Engineer: The target is an iron-sulfur binding protein from Methanohalobium.

Target sequence: MFPIKLRAHHLLCIQGFQGYGYSQDFIKNMKYIINCLNSHGSLIDIITDCDVICSFCPYNKNGICKLNSASDLKKMDELVIDKLGLEEHMVISPEYAFSLVNKKLQKTLDADEVCGGCIWKEKCLWYLSRDIE

Starting binder sequence: NQEEEIKKEIKKIMKKMKKLERRIFIILRPLIEKILNGEEDDQVQIQNAVEFLRNLLPQFERLVRRLIELIEELQ

Folding the sequences together gives this model.
């Protein structure tokens, strides 16, 4: 199986998904991607540009997000990579990636550094499960 | 004075527990609706909701243990 290219901050968003999204096509694609990541032997290639989740976003126009600036999203990805001690284009398992995210970003304050401006924050299971201490 | 500081800490813990309770309720409503409606492709959402609840359990346990300690100190 070829690695699935995922931008780093989507490692958080995948865990927070509970059926809300920008469109029904976006939601269906998110479910599909999560099911692929749950398959045995799945691998993630960590990137900092539009990925398979972005490709179904209605705000993605020719690889450019019209809702958020491309440089802001790239900085968000780079911040996640730095906090996790990863490198761009590392290939890792979903289990390891999600475990590392949850280990390194345990507290709500840690999550706020990455997701403070996210419009989905109050519906995100990952964010809402961060330690309030 | 020490007694007042303990009571203030108890109030803080109660507020934190209330915050966690509200978070649990936020995710239970849509999960219950999907289960009752037999919605297709809800396994992903169930998996994430279960993991959410699993992450909240140790937070509740920690708060309850601290509350017990504070109550015992008032003795």
């Amino acid at each position: 199986m070829f690695p699935i290219k995922l931008r780093a901050h989507h490692l958080l968003c995948i865990q927070g998904f509970q059926g809300y999204g920008y469109s029904q096509d976006f939601i269906k694609n998110m479910k599909y991607i999560i099911n692929c990541l749950n398959s045995h032997g799945s691998l993630i290639d960590i990137i900092t540009d539009c990925d398979v989740i972005c490709s179904f976003c209605p705000y993605n126009k020719n690889g450019i997000c019209k809702l958020n600036s491309a440089s802001d999203l790239k900085k968000m990805d780079e911040l996640v990579i730095d906090k996790l001690g990863l490198e761009e284009h590392m290939v890792i398992s979903p289990e390891y990636a999600f475990s590392l995210v949850n280990k390194k970003l345990q507290k709500t304050l840690d999550a706020d550094e990455v997701c403070g401006g996210c419009i989905w924050k109050e519906k995100c299971l990952w964010y809402l499960s961060r330690d309030i201490e | 004075n020490q007694e007042e500081e303990i009571k203030k800490e108890i109030k803080k813990i109660m507020k934190k527990m209330k915050k966690l309770e509200r978070r649990i309720f936020i995710i239970l409503r849509p999960l219950i609706e999907k289960i009752l409606n037999g919605e297709e492709d809800d396994q992903v959402q169930i998996q994430n909701a279960v993991e959410f609840l699993r992450n909240l359990l140790p937070q509740f346990e920690r708060l309850v243990r601290r509350l017990i300690e504070l109550i015992e100190e008032l003795q």

Analyst: All structures and binding effects here are computational predictions, not experimental measurements.

Engineer: What would you expect from Lys16Ile in the binder's first helix, together with Asp41Ala in its loop?

Analyst: Much weaker predicted binding than the starting design. Lys16 lies against the target's Ile132 and Glu133 and forms a salt bridge with the latter, which isoleucine cannot do. Asp41 has no stable partner. Losing the charge pair is a plausible cause, but the variant cannot be placed reliably on the target.

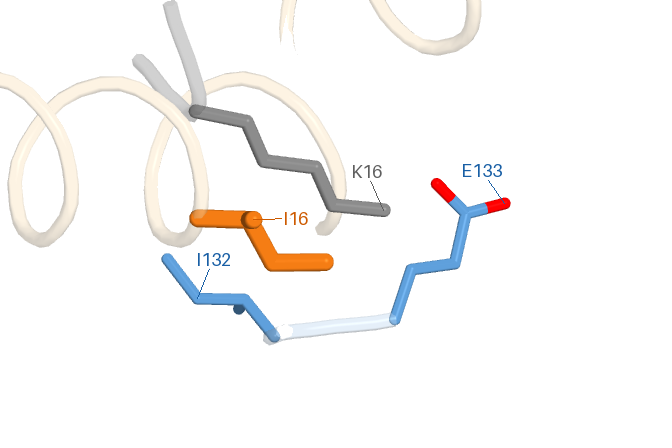
Lys16Ile beside target Ile132 and Glu133, with the old side chain gray, the new one orange and target residues blue. These views use one predicted model apiece and draw its polar contacts as dashes; the discussion ignores those that don't recur across predictions.

Engineer: With Leu20Gln in the first helix and Gln59Met in the second, is binding tightened or loosened?

Analyst: Greatly loosened, the prediction says. Leu20 rests on target Ile132, while Gln59 hydrogen-bonds to the target backbone at Ser129 and Ile132. The new contacts are uncertain, but one mutation makes a greasy contact polar and the other removes a hydrogen-bonding amide, so either could hurt.

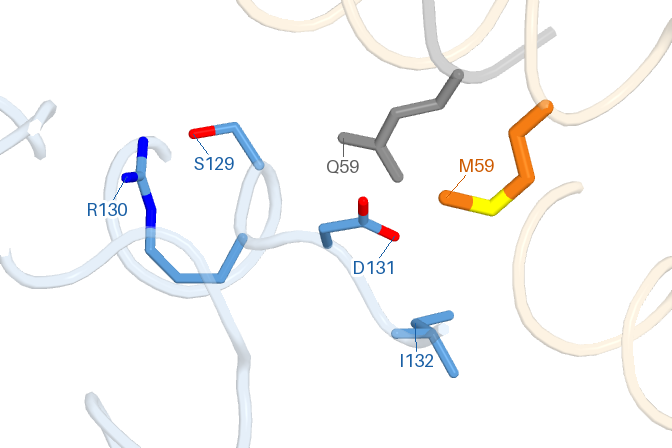
Gln59Met with target residues Ser129 through Ile132.

Engineer: Would Gln45Asn plus Leu56Asn, both in the second helix, be affinity-maturing?

Analyst: No, predicted affinity erodes. In the starting design, Gln45 touches target Gln18 and Leu56 touches target Ser129. Asparagine may be too short at the first position or too polar at the second, though no dependable bound structure emerges to check this.

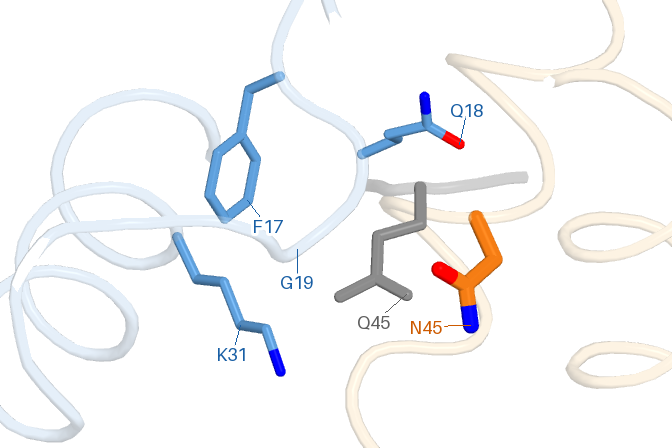
Gln45Asn overlaid on the earlier design's pose, near target Phe17, Gln18 and Gly19.

Engineer: Should Asn48Arg with Phe52Tyr, on that same helix, count as a gain-of-binding variant?

Analyst: No, it is predicted to lose binding. Asn48 hydrogen-bonds to the target backbone at Ile14 and Phe17, and Phe52 sits against target Leu125, Leu128 and Ser129. Both replacements are larger and might crowd these sites, but where they settle is unresolved.

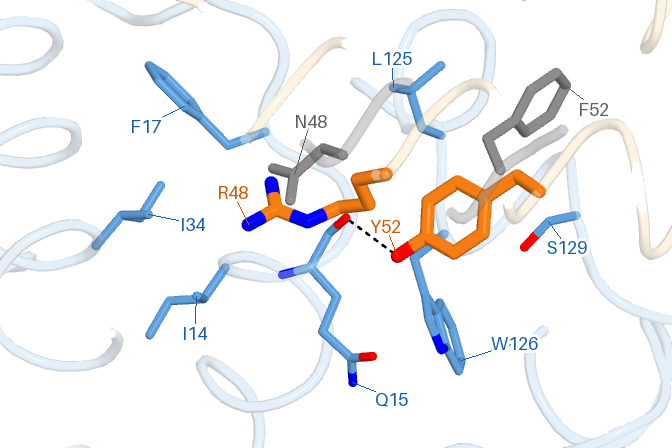
Phe52Tyr and Asn48Arg among target Ile14, Phe17, Leu125 and Ser129.

Engineer: What would you expect from Asn55Arg and Arg62Ala, further along the second helix?

Analyst: Roughly unchanged binding in the prediction, so the starting design remains the current lead. Ala62 gives up the salt bridge to target Asp131, but Arg55 forms its own. Where Asn55 only touches target Ser129, arginine bonds to the backbone there and at Gln106, though it approaches the target's positive Arg130. The binder's Asn48 also loses its backbone bonds, so gains and losses may cancel.

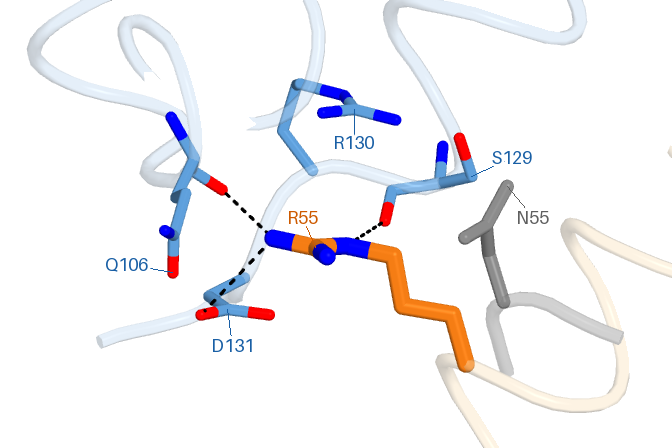
Asn55Arg with target Gln106, Ser129, Arg130 and Asp131.

Engineer: Do Arg23Thr in the first helix and Arg62Lys in the second tighten or loosen binding?

Analyst: They loosen it sharply, as modelled, leaving no convincing placement. Arg23 lies along target Leu128 and hydrogen-bonds to its backbone, a reach threonine probably lacks. Lysine keeps the charge that Arg62 offers target Asp131, so I suspect position 23 more.

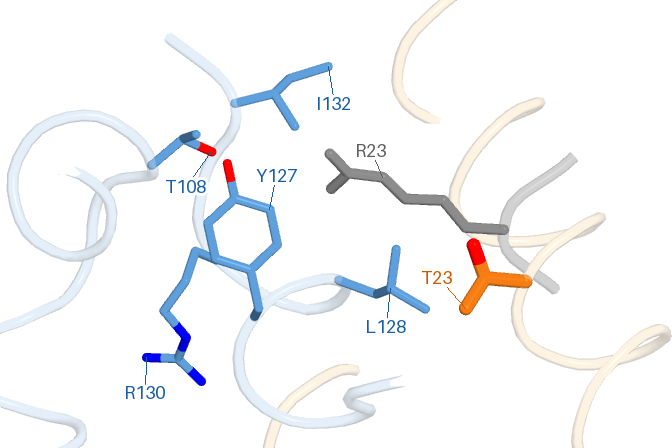
Arg23Thr near target Thr108, Leu128 and Arg130.

Engineer: Would Arg23Phe with Ile27Met, one helical turn apart, mature affinity?

Analyst: No, computed affinity falls steeply. Phenylalanine offers bulk but cannot reproduce Arg23's hydrogen bond to the target backbone. Methionine replaces the branched isoleucine against target Leu125 with a more flexible chain. Either might matter, and the bound arrangement is too uncertain to say more.

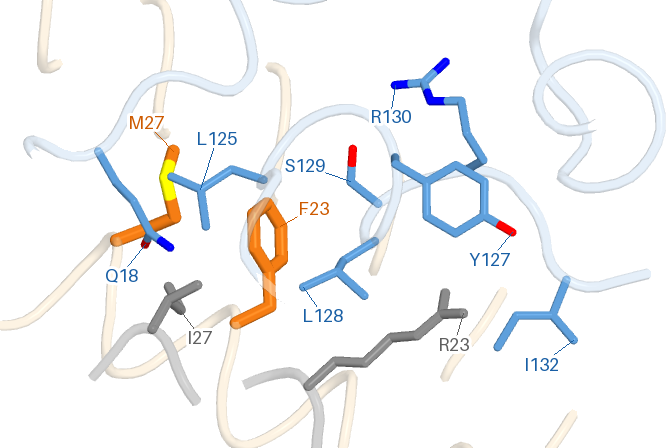
Arg23Phe and Ile27Met near target Leu125, Leu128 and Ile132.

Engineer: Is Pro30Ala in the first helix, paired with Phe52His in the second, a gain-of-binding variant?

Analyst: Yes, the predicted gain is large, and it becomes the current lead. Pro30 only grazes target Tyr20, whereas Ala30 settles against target Leu125. His52 keeps phenylalanine's contacts with target Leu125 and Ser129, trades Leu128 for Gln15 and Trp126, and hydrogen-bonds to Ser129 and the Gln15 backbone.

A compact polar ring seems to suit this partly polar site, and removing proline may steady the helix. The binder's Arg22 also gains a salt bridge to target Glu122. Since the mutations arrive together, neither gets sole credit.

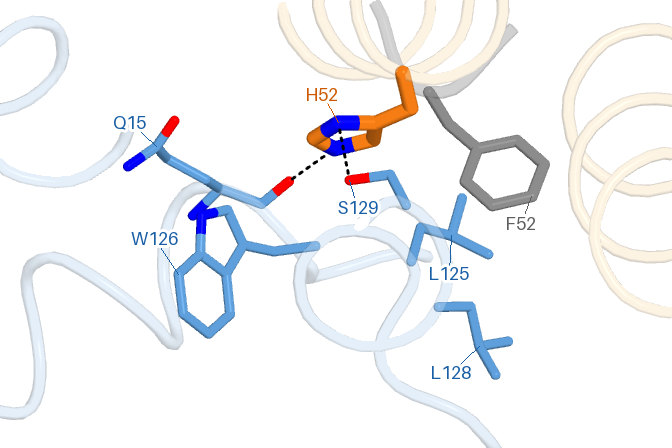
Phe52His among target Gln15, Leu125, Trp126 and Ser129.

Engineer: What would you expect if Ile27Arg and Gln45Glu were added to that lead?

Analyst: Expect far weaker binding. In the current lead, Ile27 touches target Ser129 and Gln45 touches target Phe17. Both mutations put charge against uncharged partners, which may cost favorable interactions with water. That is an inference, as the variant has no trustworthy pose.

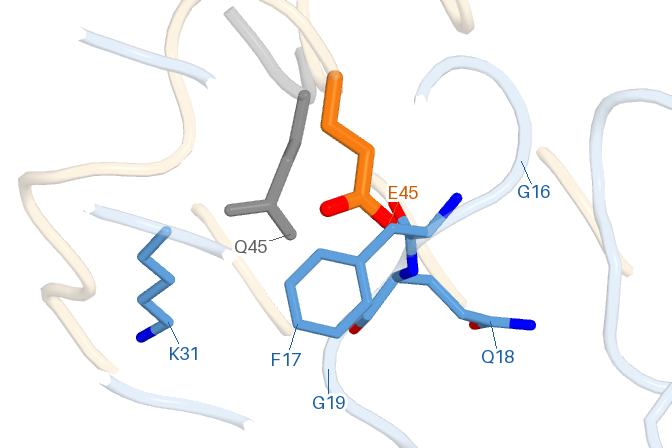
Gln45Glu overlaid on the earlier design's pose, near target Phe17, Gln18 and Lys31.

Engineer: With the first-helix neighbors Arg22Asn and Arg23Phe, is binding tightened or loosened?

Analyst: Much loosened, by the look of the prediction. Asn22 loses the salt bridge to target Glu122. Phe23 still leans on target Leu128 but gives up arginine's hydrogen bonds to Thr108 and the backbone of Leu128 and Arg130. Packing alone seems a poor substitute for these polar links.

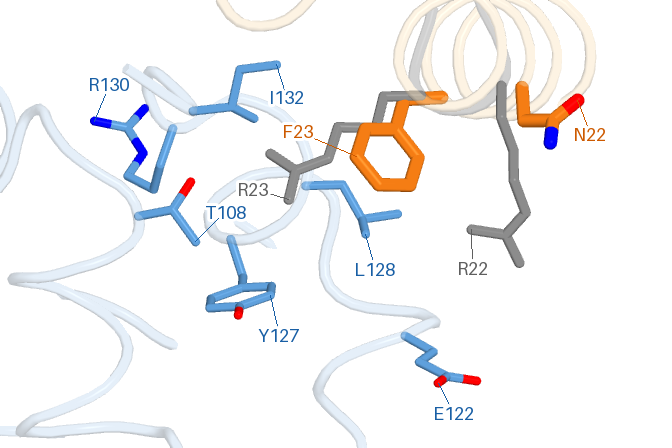
Arg23Phe and Arg22Asn with target Thr108, Glu122, Leu128 and Arg130.

Engineer: Would Asn48His and Leu56Ile, in the second helix, be considered affinity-maturing?

Analyst: Yes, predicted affinity improves, and both join Ala30 and His52 in the current lead. Asn48 by now only brushes target Ile14 and Gln15, and histidine's larger ring rests against both, perhaps filling a gap. Ile56 touches target Ser129 as leucine does. Elsewhere, the binder's Asp41 gains a salt bridge to target Lys31 while its Arg23 loses some contacts, so the benefit may not be purely local.

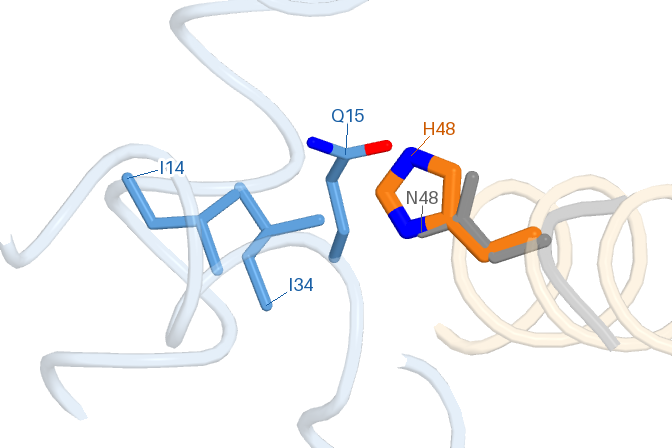
Asn48His beside target Ile14, Gln15 and Ile34.

Engineer: Should Ile27His with Asn55Arg, one on each helix, be considered a gain-of-binding variant?

Analyst: No, it loses a great deal of modelled binding. His27 trades isoleucine's contact with target Ser129 for Leu125 and Leu128, bonding to the Leu125 backbone. Arg55 keeps asparagine's backbone bond to target Ser129 and again reaches Asp131, close to the positive Arg130. Meanwhile, binder Arg62 loses its bridge to Asp131 and binder Ala30 leaves Leu125. The new contacts may come at the expense of better ones.

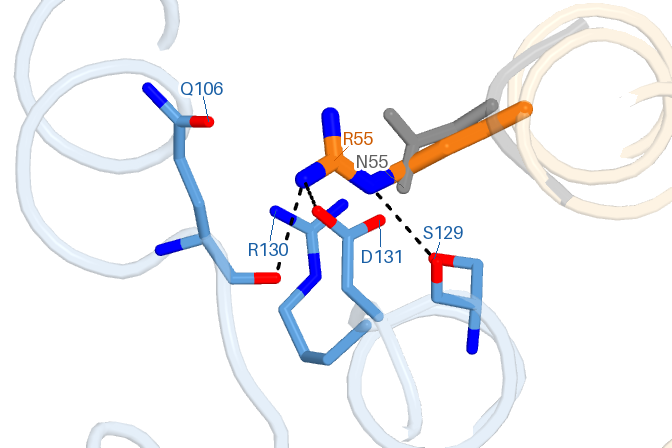
Asn55Arg beside target Gln106, Ser129, Arg130 and Asp131.

Engineer: What would you expect from Lys16Ile and Leu20Phe in the first helix?

Analyst: Expect weaker binding. Ile16 still touches target Glu133 but has no salt bridge, and Phe20 takes over leucine's contact with target Ile132 without adding a partner. The binder's Arg62 also loses its salt bridge. Both variants carrying Lys16Ile fare poorly, which suggests the charge matters, although neither isolates it.

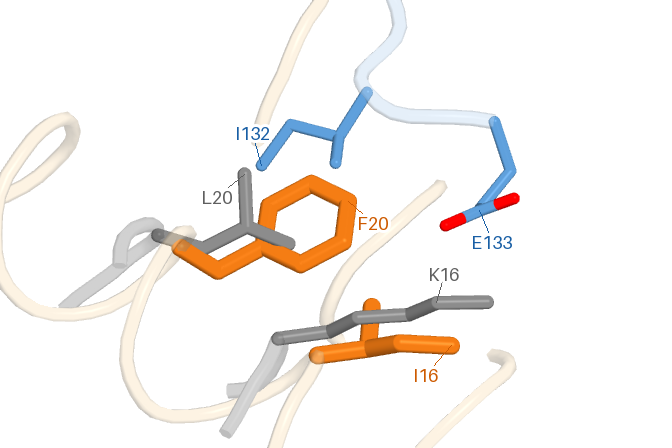
Lys16Ile and Leu20Phe with target Ile132 and Glu133.

Engineer: With Ala30Gly and Ile56Gly, is the hold on the target tightened or loosened?

Analyst: Greatly loosened, as computed. Gly30 loses alanine's contact with target Leu125 and merely skims Gln18, while Gly56 loses isoleucine's contact with target Ser129. Glycine has no side chain to fill those spaces and tends to destabilize helices, so both packing and rigidity may suffer.

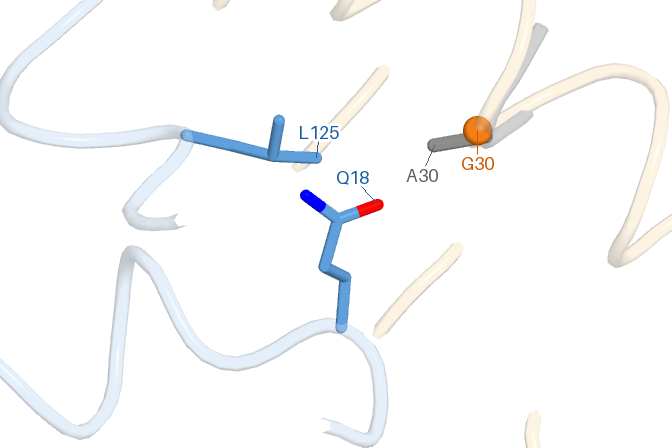
Ala30Gly near target Gln18 and Leu125.

Engineer: Would Ile27His mature affinity when paired with His48Phe?

Analyst: No, predicted affinity stays about flat, and the current lead stands. His27 keeps the contact with target Ser129, adds Leu125 and Leu128, and bonds to the Leu125 backbone. Phe48 keeps target Ile14 and Gln15 and adds Phe98. However, the salt bridges to target Glu122 and Lys31 disappear, possibly offsetting the extra packing. His27 thus seems tolerable in some combinations.

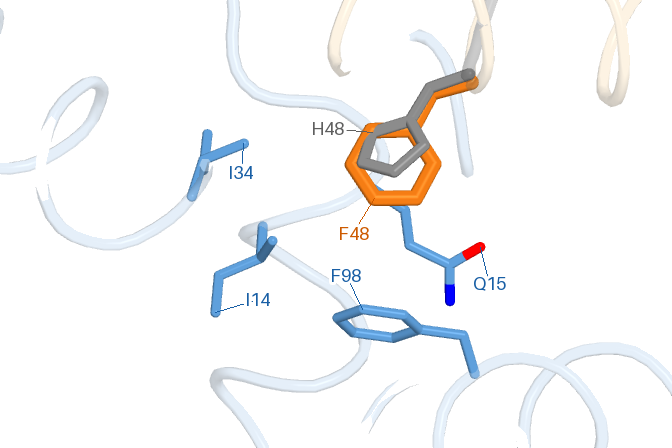
His48Phe among target Ile14, Gln15, Ile34 and Phe98.

Engineer: Does Ala30Val, with Leu63Ile in the second helix, count as a gain-of-binding variant?

Analyst: No, the computed effect is about neutral, so neither mutation is kept. Val30 retains target Leu125 and adds Gln18, while binder Ile27 loses target Ser129. Position 63 hardly reaches target Glu133 with either side chain. There appears to be room for valine at 30, without a clear reward.

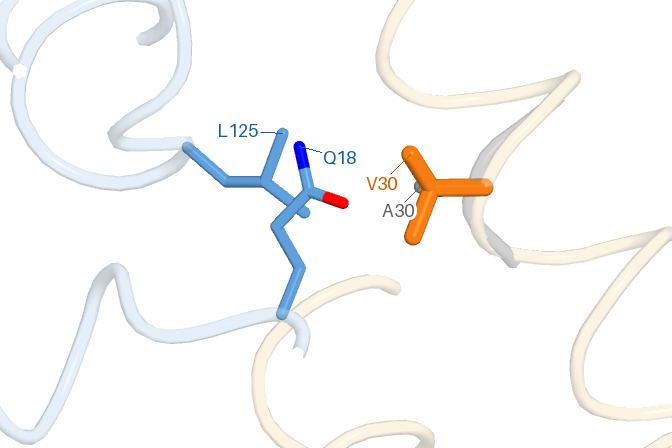
Ala30Val beside target Gln18 and Leu125.

Engineer: What would you expect from Arg23Ile with His52Phe, which restores the original ring?

Analyst: Expect much weaker binding. Isoleucine cannot make Arg23's hydrogen bond to the backbone of target Leu128, and phenylalanine cannot make His52's bonds to target Gln15 and Ser129. Both helices would lose polar anchors, which may explain why no well-defined complex emerges.

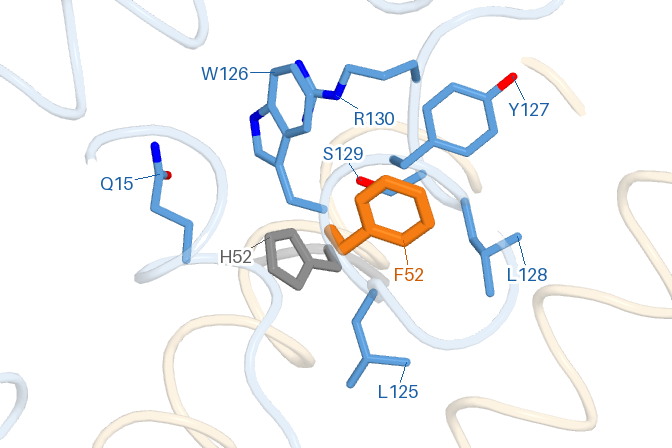
His52Phe overlaid on the earlier design's pose, near target Gln15, Leu125, Trp126 and Ser129.

Engineer: With Asp41Lys in the loop and Val44Ile just after it, is binding tightened or loosened?

Analyst: Loosened, going by the prediction. Asp41 has a salt bridge to target Lys31 and a backbone hydrogen bond to target Asn35, and Lys41 keeps neither. The binder's Lys34 also ends up near that positive Lys31. Ile44 touches target Ile34 and Asn38 just as valine does, so the charge reversal is the likelier cause.

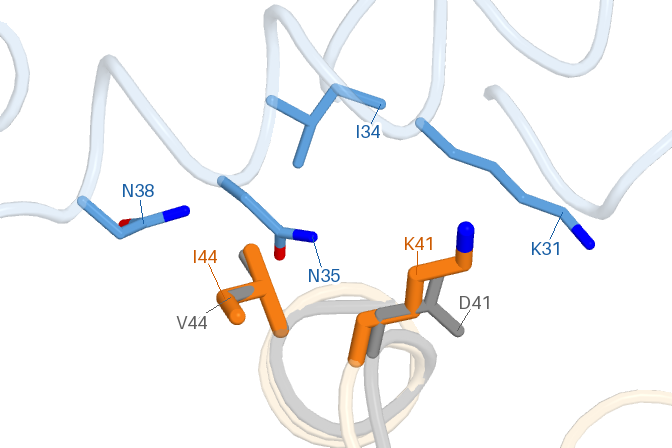
Val44Ile and Asp41Lys with target Lys31, Ile34, Asn35 and Asn38.

Engineer: Which design comes out best overall?

Analyst: The one carrying Pro30Ala, Asn48His, Phe52His and Leu56Ile. It is predicted to bind far better than the starting design, with a confidently modelled interface.

Final sequence: NQEEEIKKEIKKIMKKMKKLERRIFIILRALIEKILNGEEDDQVQIQHAVEHLRNILPQFERLVRRLIELIEELQ

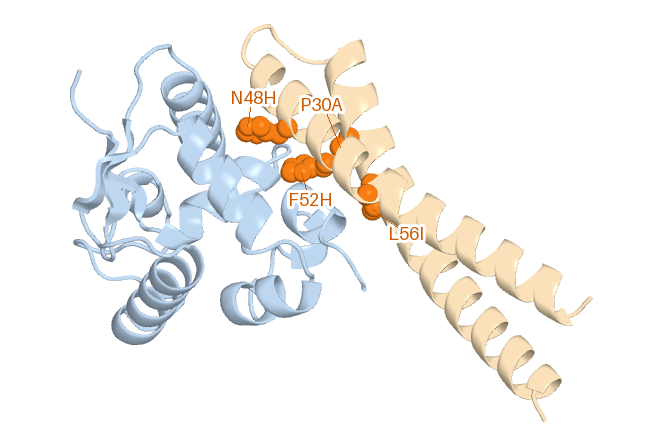
The whole final complex, with the target pale blue, the binder pale orange and side chains that differ from the start as orange spheres.

Engineer: What does this target want from a binder?

Analyst: The predictions favor close packing combined with hydrogen bonds to the target's backbone. On the binder, that means histidine at 52, linking target Gln15 and Ser129, and a ring at 48 against target Ile14 and Gln15. They also favor a small nonpolar residue at 30 against target Leu125, and aliphatic side chains at 20 and 56 against target Ile132 and Ser129. The binder's Arg23 and Gln59 supply long hydrogen-bond donors for the target backbone between Leu128 and Ile132.

Around these, the favored charges are complementary: binder Lys16, Arg22 and Arg62 face target Glu133, Glu122 and Asp131, while binder Asp41 and Asp42 face target Lys31.

Because the mutations come in pairs, each individual preference is an inference. With that caution, the predictions argue against replacing Arg23, putting glycine at helical contacts, adding charge at 27 and 45, reversing the charge at 41, or gaining new contacts at the cost of existing salt bridges.